Q: The target is a response regulator transcription factor from Microbulbifer, possibly just one domain of it: MQTLMAAPAANVPAQRERCAEGVMAAPHTGPEPLHFSVRELEILARIAAGATSVEIAGQLHISVHTVKNHRKNILRKSGCRNAGQLITRCTVLGLV

The starting antibody Fv, numbered sequentially along its heavy (H:) and light (L:) chains, is: VH: EVQLQQSGPVLVKPGASVKISCKASGYAFTQYGIHWVRQSNGKSLEWIGRILVLIDFVSYKHNFKDKASLTVDKSSSTAYMELHSLTSEDSAVYYCARGGGRYWGQGTTLTVSS VL: QAVVTQESALTTSPGETVTLTCRSSTGAVAGINIVNWVQEKPDHLFTGLIAGTSYRFPGVPARFSGSLIGDKAALTITGAQTEDEAIYFCALWVNLLQVFGGGTKLTVL

Co-folded model of the target and the binder:
């Protein structure tokens, strides 16, 4: 498997994976572990529970704009295009 | 390496409460969820719920919402499940599992007997 | 609420290929469903084999593979061995909840 990723994370293969695919790498075999901060996980958990950005904003007492920025950053960090892909990958990886 | 070590078997009377522990080692405890599952006599498995350790966020299957309470102690890397108002129907082997399902605890046998 | 159905028992022989299936009462198991396979060996020894329909965990023998066949999820053991005698559970994520099948007892004779 992956001795190519032994040292530098910056040299991740061009095959940077999309989350749309049921053959996504498990956490053990992925290029780098996907980690979320407290705030990111708070938002992710509520997305997984089906909450809208407006609902999440109310629940966390922050603006809808701030929620949307966090969602964008979470998607970028994970390489996922949408919330459905994100929740699937995080569930498979054991993060939720 | 990765281990989930559960507390030992418990024998209690109906109406009691019990707390089962699940001590994790060999990985970053706060970065994964902990799921709880029970296996009743025979073979069937029932998912009880899970806790996202970092934020103490708990989700339960509807029928366990009033039966189980999930907590964690981050400082000891230990997850807990408390089971309330026990009846003989709650007799089962209870497991913790790390999110994703790769690693499971060894199980805790709960016997509720009059 | 979804019911997940598996064969109750299957018998195979060493070296043979056997396929276990996992069906959902709510419809076809699609590629967007998250399907996990777990092995229970004697004395309550549970180990995850497959996650996300087809991802085999490190350390799981290559003879185990996960896939979708028709409207069901499948666990295929190519070249079964005597140590594969166990109970195999599939689990599906349904609306953010995990639902287990009834388990398949595999006998290898």
């Amino acid at each position: 498997m992956q001795t190519l990723m032994a040292a530098p994370a910056a040299n991740v293969p061009a095959q940077r994976e999309r989350c749309a695919e049921g053959v996504m790498a498990a956490p053990h075999t992925g290029p780098e572990p996907l980690h979320f901060s407290v705030r990111e996980l708070e938002i992710l958990a509520r997305i997984a529970a089906g909450a809208t950005s407006v609902e999440i904003a109310g629940q966390l007492h922050i603006s809808v704009h701030t929620v949307k920025n966090h969602r964008k950053n979470i998607l970028r960090k994970s390489g996922c295009r949408n919330a459905g892909q994100l929740i699937t990958r995080c569930t498979v990886l054991g993060l939720v | 390496e990765v281990q989930l070590q559960q507390s030992g078997p418990v024998l209690v009377k109906p109406g009691a409460s019990v707390k089962i522990s699940c001590k994790a080692s060999g990985y970053a405890f706060t970065q994964y969820g902990i799921h709880w599952v029970r296996q009743s006599n025979g073979k069937s498995l029932e998912w009880i719920g899970r806790i996202l350790v970092l934020i103490d966020f708990v989700s339960y299957k509807h029928n366990f919402k009033d039966k189980a309470s999930l907590t964690v102690d981050k400082s000891s890397s230990t997850a807990y499940m408390e089971l309330h108002s026990l009846t003989s129907e709650d007799s089962a082997v209870y497991y913790c599992a790390r999110g994703g399902g790769r690693y499971w605890g060894q199980g805790t046998t709960l016997t509720v007997s009059s | 609420q979804a019911v997940v159905t598996q064969e109750s028992a299957l018998t195979t022989s060493p070296g043979e290929t056997v396929t276990l299936t996992c069906r959902s009462s709510t419809g076809a198991v699609a590629g967007i469903n998250i399907v996990n396979w777990v092995q229970e060996k004697p004395d309550h020894l549970f180990t995850g084999l497959i996650a996300g329909t087809s991802y085999r965990f490190p350390g799981v023998p290559a003879r185990f593979s996960g896939s979708l066949i028709g409207d069901k999820a499948a666990l295929t053991i190519t070249g079964a061995q005597t140590e594969d005698e166990a109970i195999y559970f599939c689990a599906l994520w349904v609306n953010l909840l995990q639902v287990f099948g009834g388990g398949t007892k595999l006998t290898v004779l």

A: All structures and binding changes here come from computation, not measurement.

Q: Where does the mutant with H:Q31R and L:I34V land relative to the working design, here the starting Fv?

A: Above it in predicted binding, so both mutations carry forward. In CDR-H1, arginine rests against target His35 as glutamine did. In CDR-L1, valine keeps isoleucine's contacts with target Thr88 and Thr91 and adds Val92, while L:Leu96 loses target Ala48. The shorter branched side chain may fit this helix more closely, though neither mutation can be credited alone.

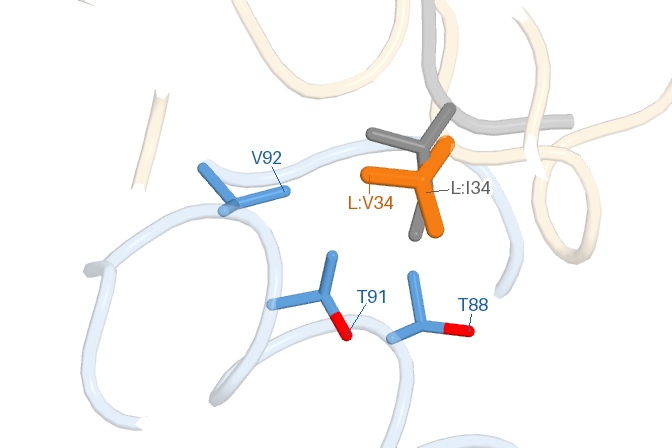
L:I34V beside target Thr88, Thr91 and Val92, with the old side chain gray, the new one orange and target residues blue. Throughout, dashed lines are the polar contacts of just the one model drawn; the description keeps to bonds found in a majority of the models.

Q: Would you expect H:I55L with L:W93T to loosen the hold on the target?

A: Yes, the modelled hold loosens, and the pair is dropped. Leucine in CDR-H2 keeps target Leu41 and Glu42 but loses Val38. In CDR-L3, tryptophan lay against target Thr91, whereas threonine finds no steady partner. Other contacts rearrange, with some gained and some lost. Removing the broad aromatic ring is a plausible cause.

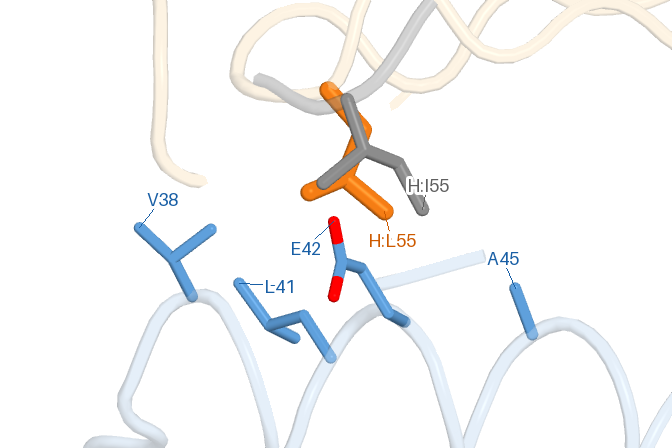
H:I55L with target Val38, Leu41, Glu42 and Ala45.

Q: Could H:R31H with L:L96W cost the binder some of its grip?

A: No, the predicted grip stays about the same, and the working design stands. Histidine gives up target His35 and only grazes Met5, Gly94 and Leu95. Tryptophan in CDR-L3 extends leucine's contact with target Ala49 to Ala48 and Gly50. However, H:Leu54 and H:Ile55 lose target Val38, and H:Arg50 loses Val96, so gains and losses may cancel.

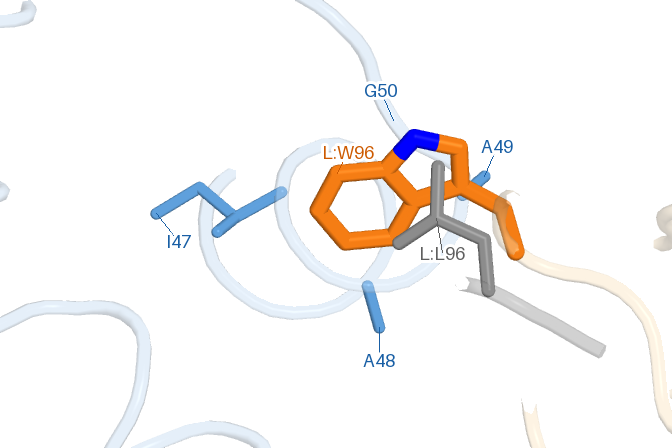
L:L96W with target Ile47, Ala48, Ala49 and Gly50.

Q: Is H:R31H with L:I32L affinity-enhancing, affinity-reducing or affinity-neutral?

A: Affinity-reducing in the prediction, so it is set aside. Histidine again loses target His35. In CDR-L1, where isoleucine only brushed target Thr88, leucine meets Gln85 and has a backbone hydrogen bond to Thr88. But the pose shifts, taking H:Ile55 off target Val38 and L:Val34 off Val92. Those hydrophobic losses may outweigh the new contacts.

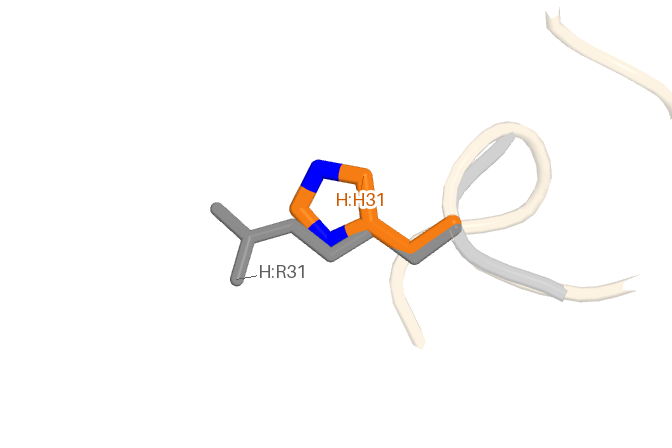
H:R31H, with the old binder laid onto the new pose and no target residue near enough to draw.

Q: Where does H:R31K with L:T53S land against the working design?

A: On par in computed binding, and neither is kept. Lysine retains the positive charge but lies against target Leu95 instead of His35. In CDR-L2, neither threonine nor serine has a steady target contact. The His35 contact therefore looks dispensable.

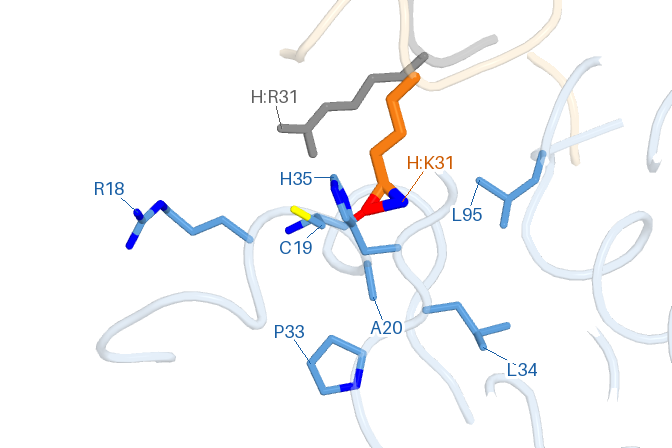
H:R31K with nearby target residues, including Pro33, Leu34, His35 and Leu95.

Q: Would you expect H:L54V with H:F57W to loosen the hold?

A: Yes, the predicted hold is far looser, and both are discarded. In CDR-H2, leucine sat against target Val38 and Leu41, but valine only skims Leu41, Glu42 and Ala45. Phenylalanine covered target Ala45 and Arg46, while tryptophan meets Ala49 in a different pose. Shortening one side chain and enlarging the other probably spoils the loop's fit along this helix.

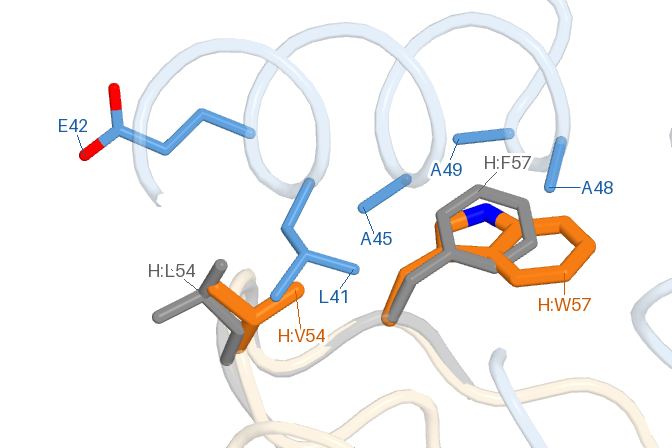
H:L54V and H:F57W with target Leu41, Glu42, Ala45, Ala48 and Ala49, the old binder laid onto the new pose.

Q: Could L:V34R with L:A51I cost some grip?

A: Yes, the modelled grip loosens greatly, so the working design stays. Valine nestled against target Thr88, Thr91 and Val92, whereas arginine makes only glancing contact with Thr88 and Val92. Isoleucine at framework position L:51 firms up alanine's faint contact with target Val92, but the pose shifts. A long, charged side chain seems ill suited to this compact, uncharged patch, though the added isoleucine could also crowd it.

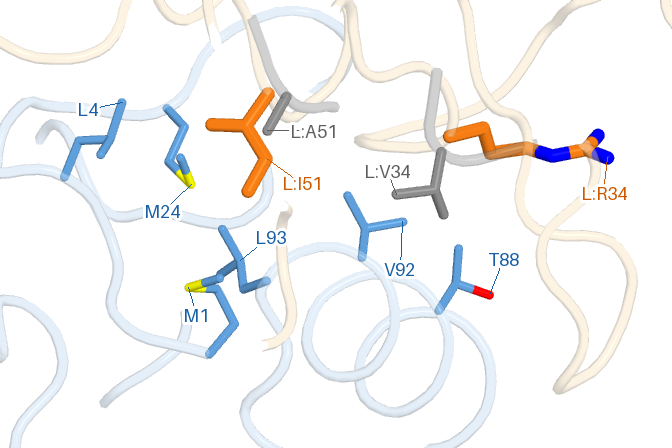
L:V34R and L:A51I with target residues including Thr88, Val92 and Leu93, the old binder laid onto the new pose.

Q: How would you categorise the effect of H:I55V with L:I32V on affinity?

A: About neutral in the prediction, and they are not adopted. Each mutation trims one carbon. H:Val55 keeps target Leu41 and Glu42 but loses Val38, and L:Val32 brushes target Thr88 as isoleucine did. H:55 apparently need not reach Val38, which casts more suspicion on L:W93T in the earlier H:I55L mutant.

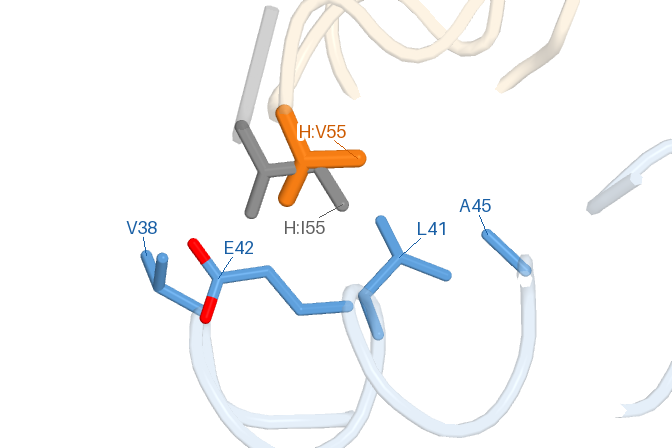
H:I55V with target Val38, Leu41, Glu42 and Ala45.

Q: Where does H:L54I with H:G99A land?

A: Far below the working design in predicted binding, so both are left behind. H:Ile54 keeps target Leu41 but loses Val38. In CDR-H3, glycine lay lightly against target Leu93 and Gly94, and alanine presses on Gly94. The pose shifts, with H:Ile55 losing target Val38 and H:Phe57 losing Arg46. Either isoleucine's different branching or alanine's extra methyl could unsettle the fit.

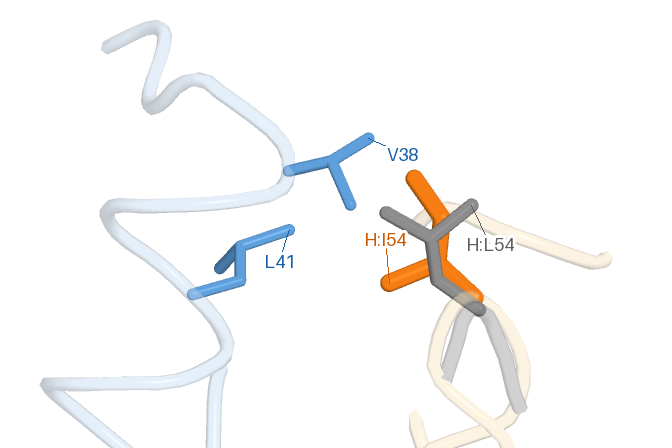
H:L54I with target Val38 and Leu41, the old binder laid onto the new pose.

Q: Would you expect H:L54F with L:T53G to loosen the hold?

A: Yes, the computed hold loosens sharply, and the pair is dropped. Phenylalanine keeps only target Leu41, while L:53 has no steady contact before or after. As the pose shifts, H:Arg50 loses target Val96, H:Ile55 loses Val38 and H:Phe57 loses Ala45. Valine, isoleucine and phenylalanine at H:54 all lose Val38, suggesting that leucine's shape matters beyond hydrophobicity, although each comes with another mutation.

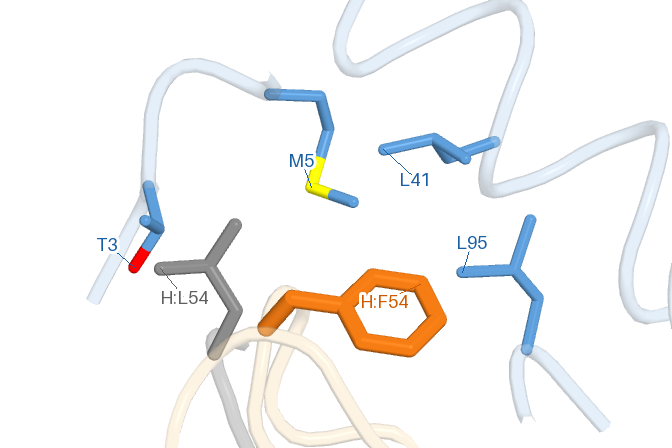
H:L54F with target Thr3, Met5, Leu41 and Leu95, the old binder laid onto the new pose.

Q: Could H:G33A with L:Y55I cost some grip?

A: No, the predicted grip tightens, and this mutant becomes the working design. Alanine in CDR-H1 keeps glycine's backbone-to-backbone hydrogen bond with target Gly94 and adds contact with Val96. In CDR-L2, tyrosine rested on target Ala26, whereas isoleucine just brushes Val92. The pose shifts and H:Ile55 loses target Val38. The new methyl may fill a small gap beside Val96, but its contribution cannot be separated from that of L:Y55I.

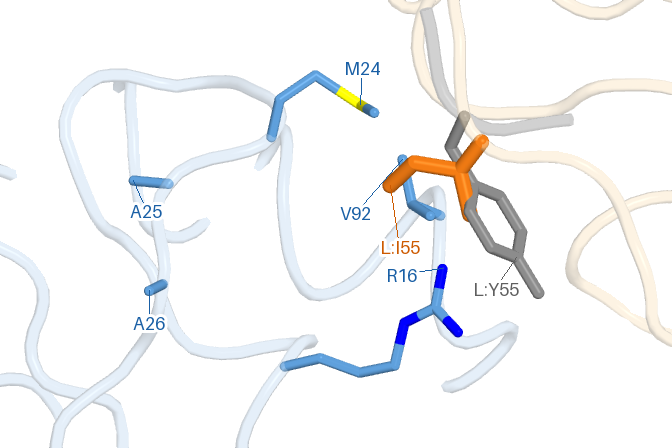
L:Y55I with target Arg16, Met24, Ala25, Ala26 and Val92.

Q: Is H:G99D with L:S54G affinity-enhancing, affinity-reducing or affinity-neutral?

A: Predicted to be affinity-reducing, so it is not kept. H:Gly99 only skimmed target Gly94 and Val96, while aspartate sits against Gly94 and the binder takes a different pose. L:54 has no steady contact as serine or glycine. Since alanine at H:99 also accompanies a moved pose, the difficulty may be room for a side chain rather than charge alone.

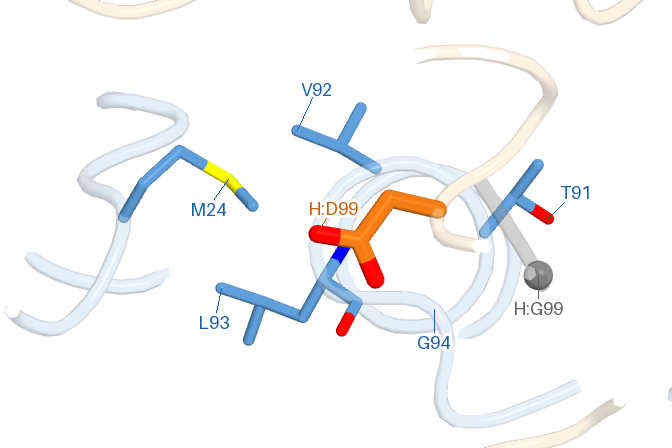
H:G99D with target Met24, Thr91, Val92, Leu93 and Gly94, the old binder laid onto the new pose.

Q: Where does H:R31P with H:G99A land?

A: Far below the working design in modelled binding, and both are discarded. H:Arg31 now only grazes target Leu95, and proline grazes Gly94 and Leu95, so little direct contact changes there. Alanine again presses on target Gly94, and the pose again shifts. That fits crowding at H:99, though proline could also constrain CDR-H1.

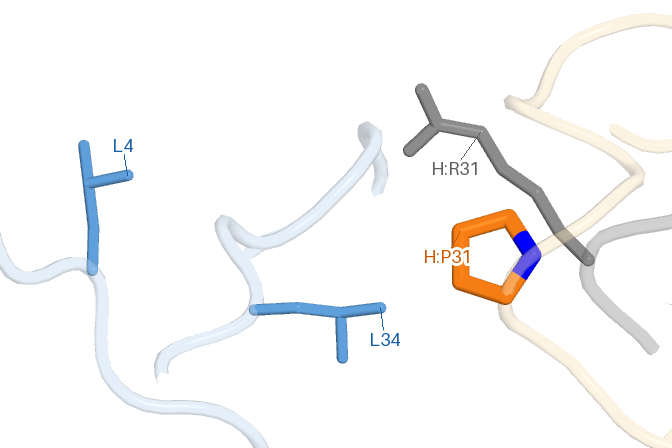
H:R31P with target Leu4 and Leu34.

Q: Would you expect H:H35Y with H:G99N to loosen the hold?

A: Yes, the predicted hold is much looser, so the working design remains. H:His35 in CDR-H1 hydrogen-bonds to the backbone of target Val96, but tyrosine loses that bond and makes only faint contact with Thr91 and Val96. Asparagine meets target Gly94, like the other replacements at H:99. In the shifted pose, L:Ile55 gains target Met24, while L:Ile32 loses Gly84 and L:Val34 loses Thr91. The missing bond and added bulk probably both contribute.

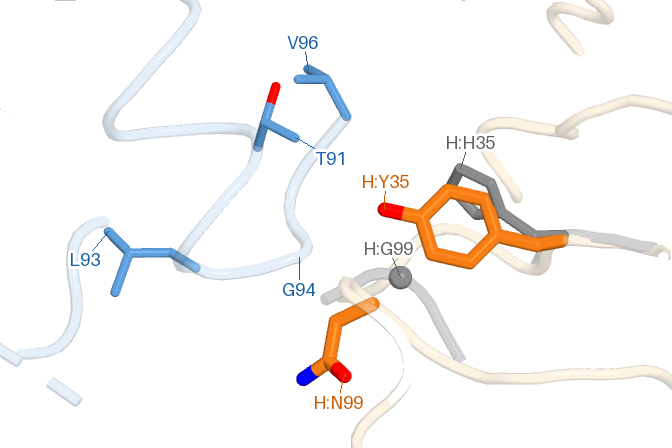
H:G99N and H:H35Y with target Thr91, Leu93, Gly94 and Val96, the old binder laid onto the new pose.

Q: Could H:V53T with L:I32S cost some grip?

A: No, the computed grip tightens, and both carry forward. H:53 in CDR-H2 has no steady contact as valine or threonine. L:Ile32 lay against target Gly84 with a backbone hydrogen bond to Thr88, whereas serine merely brushes Thr88, and the pose shifts. These contacts do not explain the gain.

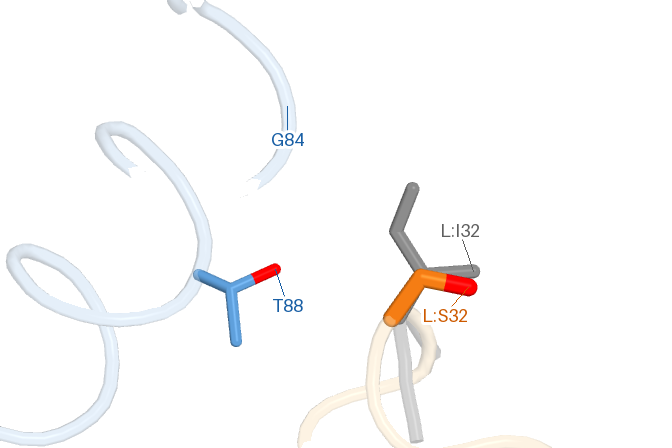
L:I32S with target Gly84 and Thr88.

Q: Which design comes out best overall?

A: That last mutant, which is predicted to bind far better than the start and has a confidently modelled interface. It carries H:Q31R, H:G33A, H:V53T, L:I32S, L:I34V and L:Y55I: VH: EVQLQQSGPVLVKPGASVKISCKASGYAFTRYAIHWVRQSNGKSLEWIGRILTLIDFVSYKHNFKDKASLTVDKSSSTAYMELHSLTSEDSAVYYCARGGGRYWGQGTTLTVSS VL: QAVVTQESALTTSPGETVTLTCRSSTGAVAGSNVVNWVQEKPDHLFTGLIAGTSIRFPGVPARFSGSLIGDKAALTITGAQTEDEAIYFCALWVNLLQVFGGGTKLTVL

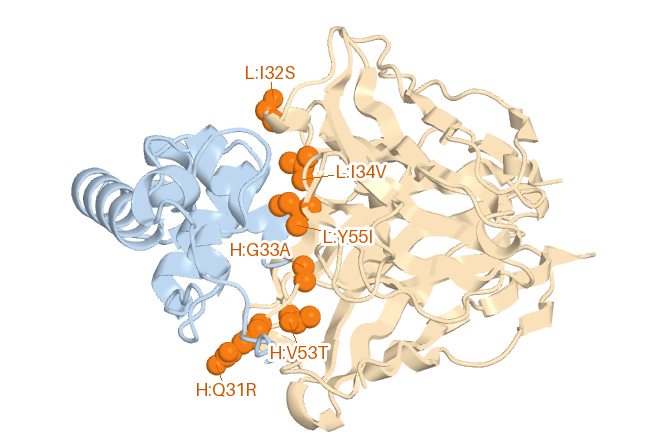
The final complex, with the target pale blue, the binder pale orange and side chains that differ from the start as orange spheres.

Q: What does this target want from a binder?

A: The predictions favor close hydrophobic packing on its helices and backbone hydrogen bonds to its C-terminal loop. Along the target helix spanning Val38 to Ala49, CDR-H2 supplies leucines at H:52 and H:54, isoleucine or valine at H:55, and phenylalanine at H:57. In the loop, H:Ala33 bonds to target Gly94 and H:His35 to target Val96. H:Tyr32 also covers Gly94, while H:Ala33, H:Arg50 and H:Leu52 surround Val96.

On the light chain, they favor compact L:Val34 against target Thr88, Thr91 and Val92, with aromatic L:Trp93 on Thr91. L:Ile55 ends up against target Val23 and Ala25, and small, polar serine is accommodated at L:32.

They disfavor any of the tested replacements for H:Gly99 or H:Leu54, tyrosine at H:35, arginine at L:34 and threonine at L:93. Because every mutation comes in a pair, these preferences are inferences, best supported at H:54 and H:99, where different substitutions repeatedly accompany weaker predicted binding.